Scientist: The target is a muconolactone isomerase domain-containing protein from Saprospira.

Target sequence: MENYYMLEFEVPAEMQSHVEARSAEHHAKVEELMAQGRIQSFSYSANALRSWAIVRASSAIEVMRLIQELPLQDCMIPSIISLESHHAAAPALAVAAQ

Starting antibody Fv, with heavy (HC) and light (LC) chains each numbered sequentially: VH: QVQLQQSGAELVKPGASVKLSCKASGYNFASSASYWVKQRPGQGLEWIGEIYAPRELKNFNEKFKSKATLTVDKSSSTAYMQLSSLTSEDSAVYYCTRQPHFKYWGQGTLVTVSA VL: DIQMTQSPASLSVSVGETVTITCRASENVYNRVAWYQQKQGKSPQLLVYAADDLADGVPSRFSGSGSGTQYSLKINSLQSEDFGSYYCQHDSGESMTFGGGTKLEIK

This is the structural model for those sequences.
Amino acid sequence: MENYYMLEFEVPAEMQSHVEARSAEHHAKVEELMAQGRIQSFSYSANALRSWAIVRASSAIEVMRLIQELPLQDCMIPSIISLESHHAAAPALAVAAQ
Amino acid sequence: QVQLQQSGAELVKPGASVKLSCKASGYNFASSASYWVKQRPGQGLEWIGEIYAPRELKNFNEKFKSKATLTVDKSSSTAYMQLSSLTSEDSAVYYCTRQPHFKYWGQGTLVTVSA
Amino acid sequence: DIQMTQSPASLSVSVGETVTITCRASENVYNRVAWYQQKQGKSPQLLVYAADDLADGVPSRFSGSGSGTQYSLKINSLQSEDFGSYYCQHDSGESMTFGGGTKLEIK
């Protein structure tokens, strides 16, 4: 049975230029993981120096392995939070055709 | 450049223990997981287990859970695997590797268990 | 734990031939499959990850495919440097399992 996890990444201020230099590569990897169904959603706030992801995985071990695939993982401080439930609005415009 | 440098070959007696090391460079070891793989002569690869350095979270192949102990030293960027109660079945090359996708492997450490 | 059944165990083939190696997982591994090449006396080298993504520097004659429980590595137009052992591997769930390996020998 798969579970949901909240990932929160904090970007230290001194790493901001490293993040900007590799952001395109990181976003491409995130899109790949979304296409695989491993990442359900991804959000980034530049002014907060944080990003968030909802991840679908069978264990915290799988989440840890997913973090290791991210190009920016060396530039960010992750927090892994197990979610007991997850509910999201169905996207009215993008859903259904699949 | 990423490198994983493993300790030298070991010749040990049955019943003893051995501690193998894997020194990492070129990446943030303290935020990474390390993996260990066994290969007996002329045979395939077996996953032993993993250790996630930030929290020392460990996960093992059930076959090796009582055989192997995994630890890390973040200050020296070194992963360790101790093998206990050695038998001839433990004679093998042992590799360390890292995620993602096991792109980087150590050179292997040969352990020979001989009476 | 999820089992990976790799076939064939060995092949003897000529340069220029096309080779397909297969792995069957005992349950769905969600394309979390990698393929490795190992030359005698050397560490394994990654060829393919995520079932069909070619690792950097790997020649385009290598390709991976599959989904669910069935996965394949294909080598088109085999070269003399391609001999060695090949292994599939999954990392789905809490386990990691390698296939039994395929020894590829060049005639």
């Amino acid at each position: 049975m798969e579970n949901y996890y909240m990932l929160e990444f904090e970007v230290p201020a001194e790493m901001q230029s490293h993040v900007e230099a590799r952001s395109a590569e990181h976003h491409a990897k995130v899109e790949e993981l979304m296409a695989q169904g491993r990442i359900q959603s991804f959000s980034y706030s530049a002014n907060a120096l944080r990003s968030w992801a909802i991840v679908r995985a069978s264990s915290a071990i799988e989440v840890m392995r997913l973090i290791q695939e991210l190009p920016l993982q060396d530039c960010m401080i992750p927090s892994i939070i197990s979610l007991e439930s997850h509910h999201a609005a169905a996207p009215a415009l993008a859903v259904a055709a699949q | 450049q990423v490198q994983l440098q493993q300790s030298g070959a070991e010749l040990v007696k049955p019943g003893a223990s051995v501690k193998l090391s894997c020194k990492a460079s070129g990446y943030n070891f303290a935020s990474s997981a390390s993996y260990w793989v066994k290969q007996r002569p002329g045979q395939g690869l077996e996953w032993i287990g993993e250790i996630y350095a930030p929290r020392e979270l460990k996960n093992f192949n059930e076959k090796f859970k009582s055989k192997a102990t995994l630890t890390v030293d973040k200050s020296s960027s070194t992963a360790y695997m101790q093998l206990s109660s050695l038998t001839s079945e433990d004679s093998a090359v042992y590799y360390c590797t890292r995620q993602p996708h096991f792109k980087y492997w150590g050179q292997g450490t040969l352990v020979t268990v001989s009476a | 734990d999820i089992q990976m059944t790799q076939s064939p165990a060995s092949l003897s083939v000529s340069v220029g031939e096309t080779v397909t190696i297969t792995c069957r997982a005992s349950e769905n591994v969600y394309n979390r499959v990698a393929w490795y090449q190992q030359k005698q006396g050397k560490s394994p080298q990654l060829l393919v990850y995520a079932a069909d993504d070619l690792a950097d520097g790997v020649p385009s004659r290598f390709s991976g495919s599959g989904s669910g429980t069935q996965y394949s590595l294909k080598i088109n137009s085999l070269q003399s440097e391609d001999f060695g052992s090949y292994y599939c591997q999954h990392d789905s769930g809490e386990s990691m399992t390698f296939g039994g390996g395929t020894k590829l020998e060049i005639k």

Colleague: All structures and binding effects here are computed predictions, not measurements.

Scientist: What does the first trial, HC N59V in CDR-H2, do?

Colleague: Predicted binding is essentially unchanged. Valine rests against the target's helical I61, as asparagine does, and contacts elsewhere are both gained and lost. We keep the starting sequence as the working design.

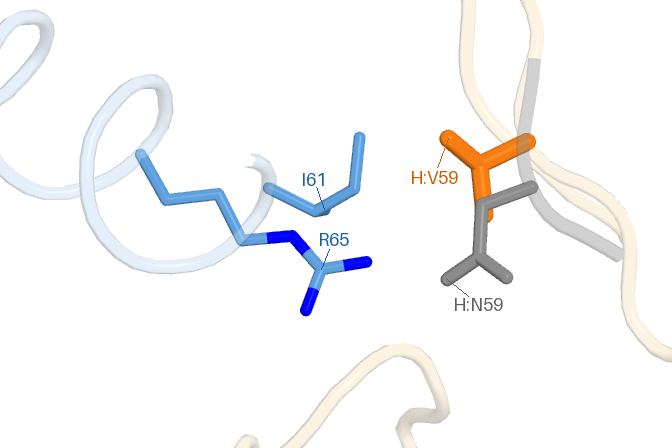
HC N59V beside target I61 and R65, with the old side chain gray, the new one orange and target residues blue. Dashes in these pictures mark polar contacts in a single prediction; the text counts only contacts that most of the models share.

Scientist: What about HC S32Y in CDR-H1 together with LC Y30G in CDR-L1?

Colleague: Predicted affinity rises, and both changes enter the working design. HC S32 only grazes target Q68 and Q73, whereas the longer tyrosine lies against target D74 and hydrogen-bonds to it. Neighboring HC S31 also engages target Q73 and D74. LC position 30 has no lasting contact before or after. The tyrosine looks the likelier contributor, but this trial cannot separate the two.

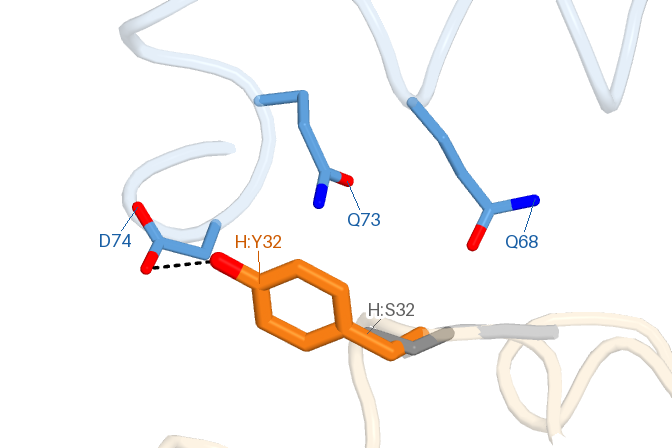
HC S32Y with target Q68, Q73 and D74.

Scientist: And HC P100L, in CDR-H3?

Colleague: It is level with the working design by the score, so proline stays. Proline only brushes target Q68. Leucine contacts target R65 and Q68 and hydrogen-bonds to Q68 through its backbone, while HC Y35 switches its hydrogen bond from R65 to Q68. However, HC A33 loses its backbone bond to Q68 and HC S31 no longer lies against target D74, so gains and losses may cancel.

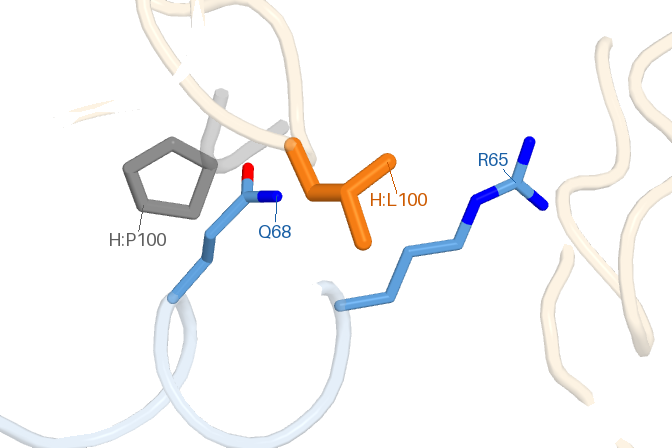
HC P100L with target R65 and Q68.

Scientist: How does HC L57F in CDR-H2 fare?

Colleague: Predicted binding is weaker, so we retain leucine. It nestles against A60 and I61 on the target helix, while phenylalanine gives these up for target M64. The hydrogen bond from HC Y35 to target R65 also disappears. A rigid ring probably fits this hydrophobic spot less well than a branched chain.

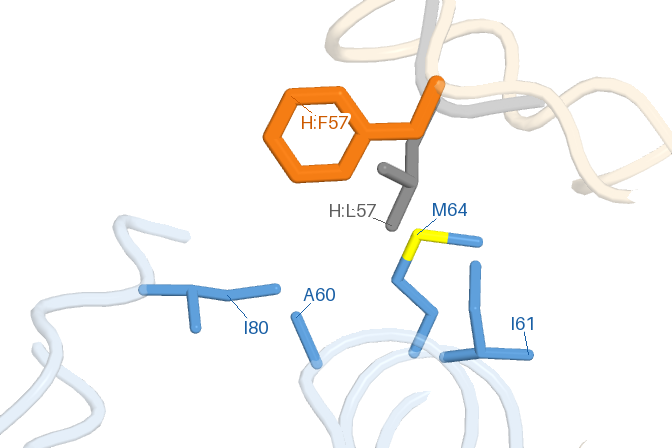
HC L57F with target A60, I61, M64 and I80.

Scientist: What happens with HC Y35K in CDR-H1?

Colleague: The modelled interface deteriorates sharply, and the change is rejected. Tyrosine hydrogen-bonds to target R65; with lysine, no reliable complex emerges, so there are no new contacts to inspect. Losing the ring and placing a positive charge near arginine are both plausible causes.

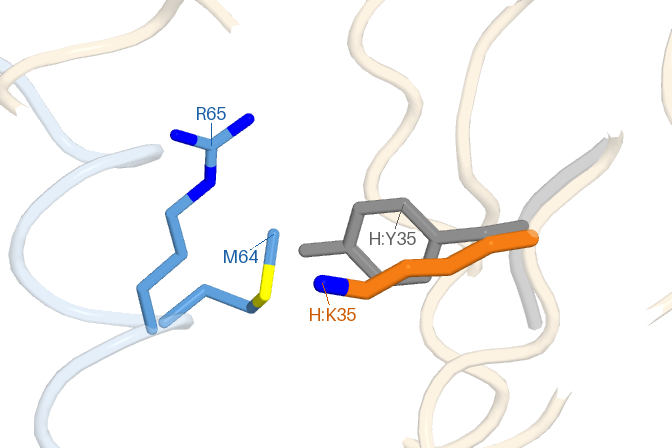
HC Y35K laid onto the earlier design's pose, with target M64 and R65.

Scientist: Next is HC S31D, in the same loop.

Colleague: That is far inferior by the score, and we discard it. Serine sits against target D74, with its backbone hydrogen-bonded to target Q73. The aspartate variant cannot be placed with confidence. I suspect repulsion between its carboxylate and that of D74.

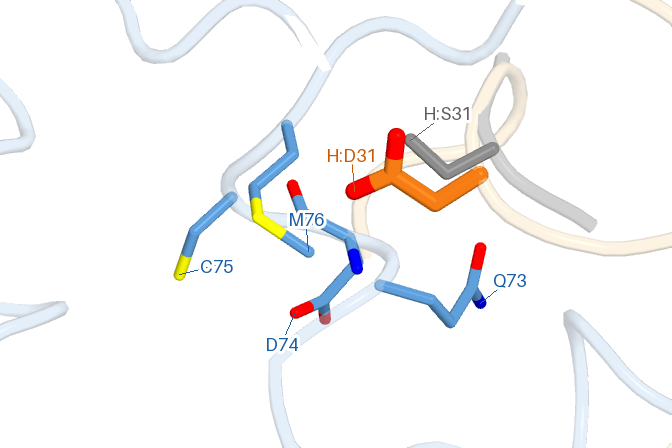
HC S31D laid onto the earlier design's pose, with target Q73, D74, C75 and M76.

Scientist: And HC S31L at that position?

Colleague: It is predicted to stabilize the complex and joins the working design. Leucine keeps the contact with target D74 and reaches I77 on a target strand, although the backbone bond to Q73 goes. HC Y32 now leans on target Q73 and HC R55 hydrogen-bonds to the backbone of target I80, while HC Y35 loses its bond to target R65. An uncharged, greasy side chain seems to suit this site, covering isoleucine without repelling aspartate.

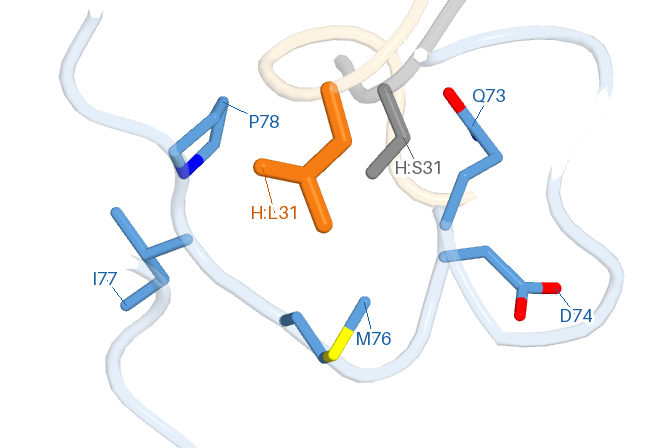
HC S31L with target Q73, D74, M76, I77 and P78.

Scientist: What does LC M96W do in CDR-L3?

Colleague: Predicted affinity falls, so methionine remains. It has no persistent target contact in the working design, whereas tryptophan presses against target R65, and the LC E94 backbone gains a hydrogen bond to that arginine. These added contacts do not explain the decline.

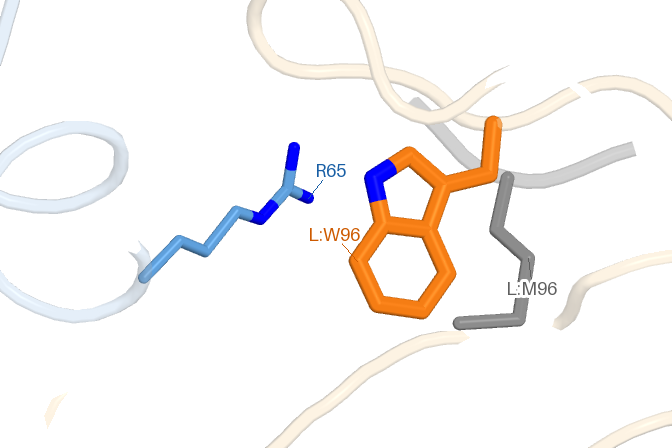
LC M96W with target R65.

Scientist: What about HC P100L again, now with HC L31 present?

Colleague: This time the modelled interface improves, and we carry it forward. Proline's glancing touch on target Q68 gives way to leucine contacting target R65 and making a backbone hydrogen bond to Q68. Unlike proline, leucine has an amide hydrogen to donate. HC A33 again loses its bond to Q68 and HC Y35 forms one, but now HC L31 also bonds through its backbone to target Q73, and HC Y52 meets target P78. The value of this change apparently depends on what occupies CDR-H1.

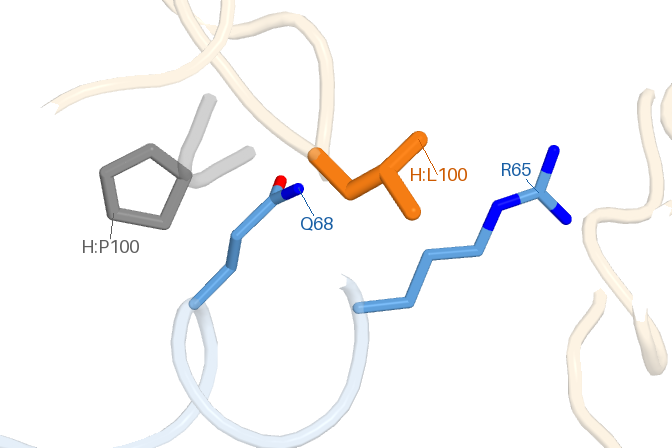
HC P100L with target R65 and Q68.

Scientist: How about HC E50P, in CDR-H2?

Colleague: Predicted binding is much weaker, and glutamate stays. It lies against target M64 and forms a salt bridge with target R65, while the proline variant has no dependable binding pose. Losing the charge could account for that, though proline may also distort the backbone.

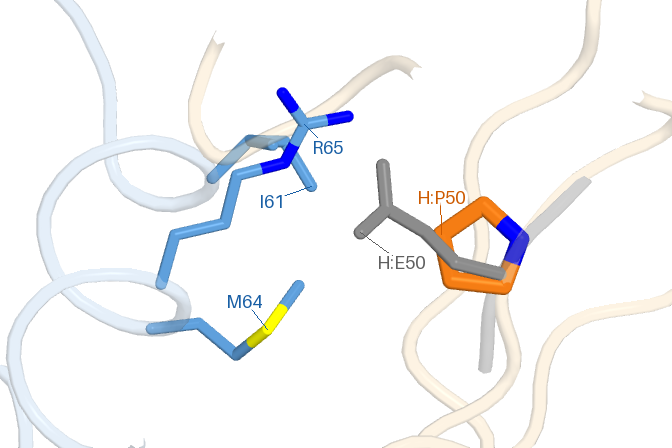
HC E50P laid onto the earlier design's pose, with target I61, M64 and R65.

Scientist: What comes of HC Y32H?

Colleague: Predicted affinity holds about steady, and we keep tyrosine. Histidine still touches target D74 but lacks tyrosine's hydrogen bond to it and its contact with target Q73. HC Y52 also loses target P78. A ring against D74 may matter more than that particular hydrogen bond.

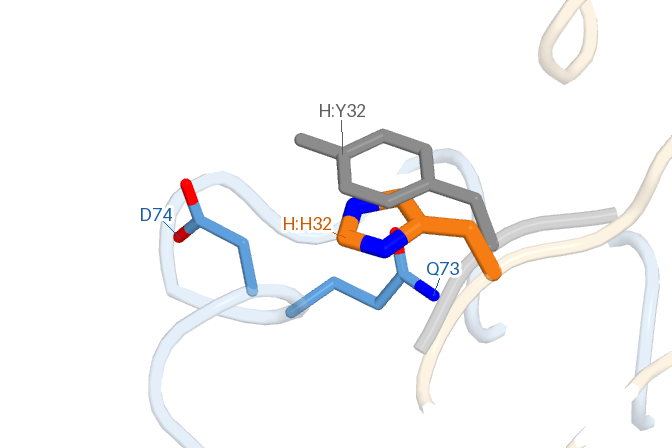
HC Y32H with target Q73 and D74.

Scientist: And LC S92Y, in CDR-L3?

Colleague: The modelled interface is about as good as before, so the change is not adopted. Serine and tyrosine both only skim target R65, and the extra bulk finds no new partner.

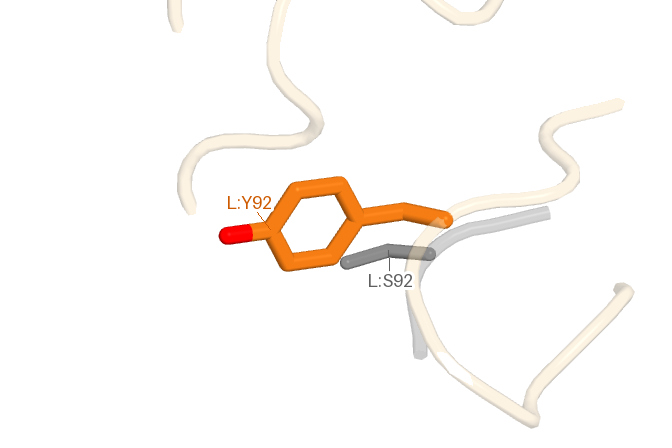
LC S92Y, with no target residue close enough to be drawn.

Scientist: What about the pair HC Y35L/LC E94W?

Colleague: It is predicted to destabilize the complex severely, and neither change is kept. HC Y35 touches and hydrogen-bonds to target Q68. LC E94, in CDR-L3, hydrogen-bonds to target S59, lies along S59 and I61, and binds target R65 through its backbone. The variant yields no trustworthy pose. Both changes remove a side-chain hydrogen bond, and we cannot assign the loss to either alone.

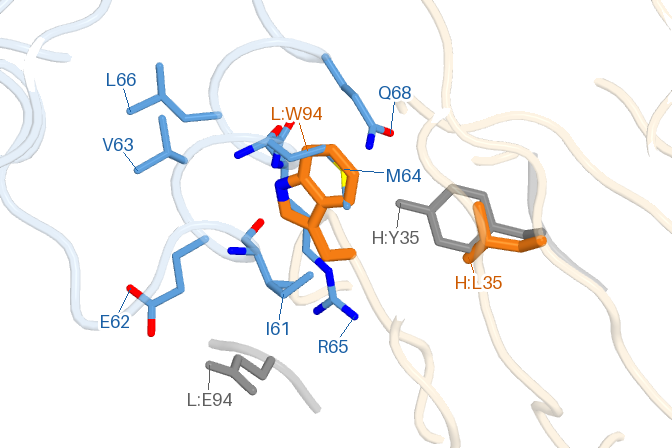
HC Y35L/LC E94W laid onto the earlier design's pose, with target I61 through L66 and Q68.

Scientist: What does HC E50N give?

Colleague: Predicted affinity falls steeply, so we reject it. In place of glutamate's contacts with target M64 and R65, there is again no credible pose. Asparagine is polar and easier on the backbone than proline, but neither has glutamate's charge or reach. That points to the salt bridge as the likely requirement.

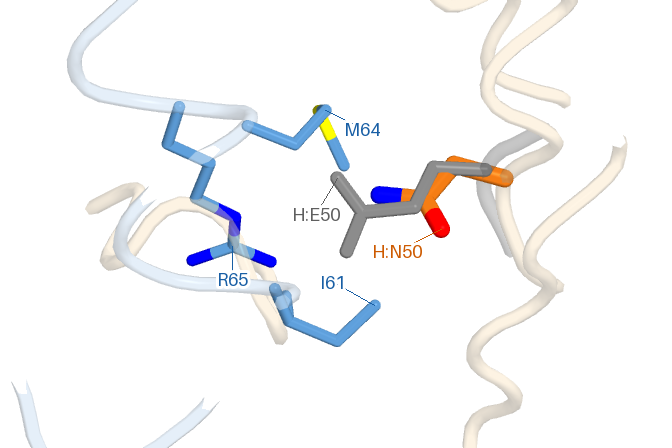
HC E50N laid onto the earlier design's pose, with target I61, M64 and R65.

Scientist: And HC R55N, in CDR-H2?

Colleague: It is superior by the score and becomes the working design. Arginine lies against target I80 and hydrogen-bonds to its backbone, whereas asparagine hardly reaches it. The contacts leave this gain unexplained.

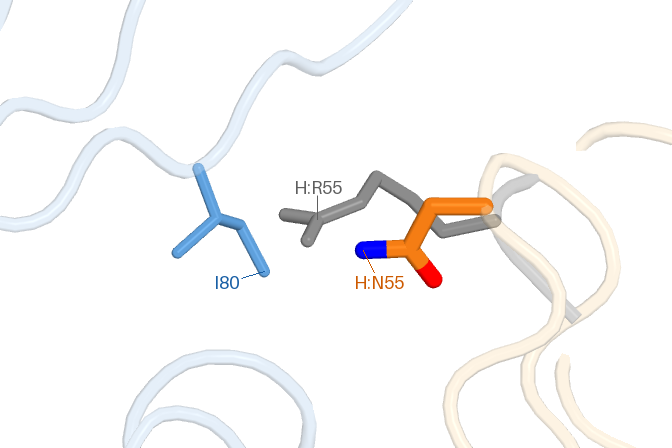
HC R55N with target I80.

Scientist: Which design is best overall?

Colleague: The one carrying HC S31L/S32Y/R55N/P100L and LC Y30G. Its predicted binding is much stronger than the start's, and its interface is modelled with confidence.

Final sequence: VH: QVQLQQSGAELVKPGASVKLSCKASGYNFALYASYWVKQRPGQGLEWIGEIYAPNELKNFNEKFKSKATLTVDKSSSTAYMQLSSLTSEDSAVYYCTRQLHFKYWGQGTLVTVSA VL: DIQMTQSPASLSVSVGETVTITCRASENVGNRVAWYQQKQGKSPQLLVYAADDLADGVPSRFSGSGSGTQYSLKINSLQSEDFGSYYCQHDSGESMTFGGGTKLEIK

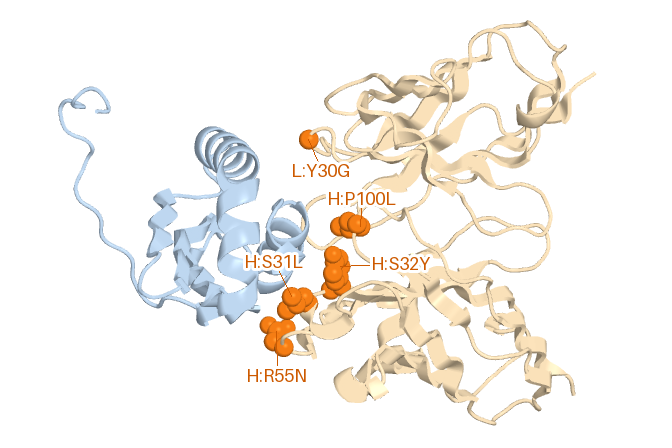
The whole final complex, with the target pale blue, the binder pale orange and side chains that differ from the start as orange spheres.

Scientist: So what does this target want from a binder?

Colleague: The predictions favor an interface centered on target R65, met by glutamate at HC 50 and by the LC CDR-L3 backbone at D91, G93, E94 and S95. Target Q68 is served by tyrosine at HC 35, glutamine at HC 99 and the backbone of leucine at HC 100, a leucine that helps only once HC L31 is present.

The target's hydrophobic surface suits leucine at HC 57 against A60 and I61, while HC Y52 covers M64, I67 and P78. Near target Q73, D74 and I77, the predictions favor leucine at HC 31 and a ring, tyrosine or histidine, at HC 32. Asparagine is preferred to arginine at HC 55, and HC 59 and LC 92 tolerate the substitutions tried.

They disfavor losing the acid at HC 50, adding one at HC 31, lysine at HC 35, bulky aromatics at HC 57 or LC 96, and replacing HC Y35 and LC E94 together with hydrophobic residues.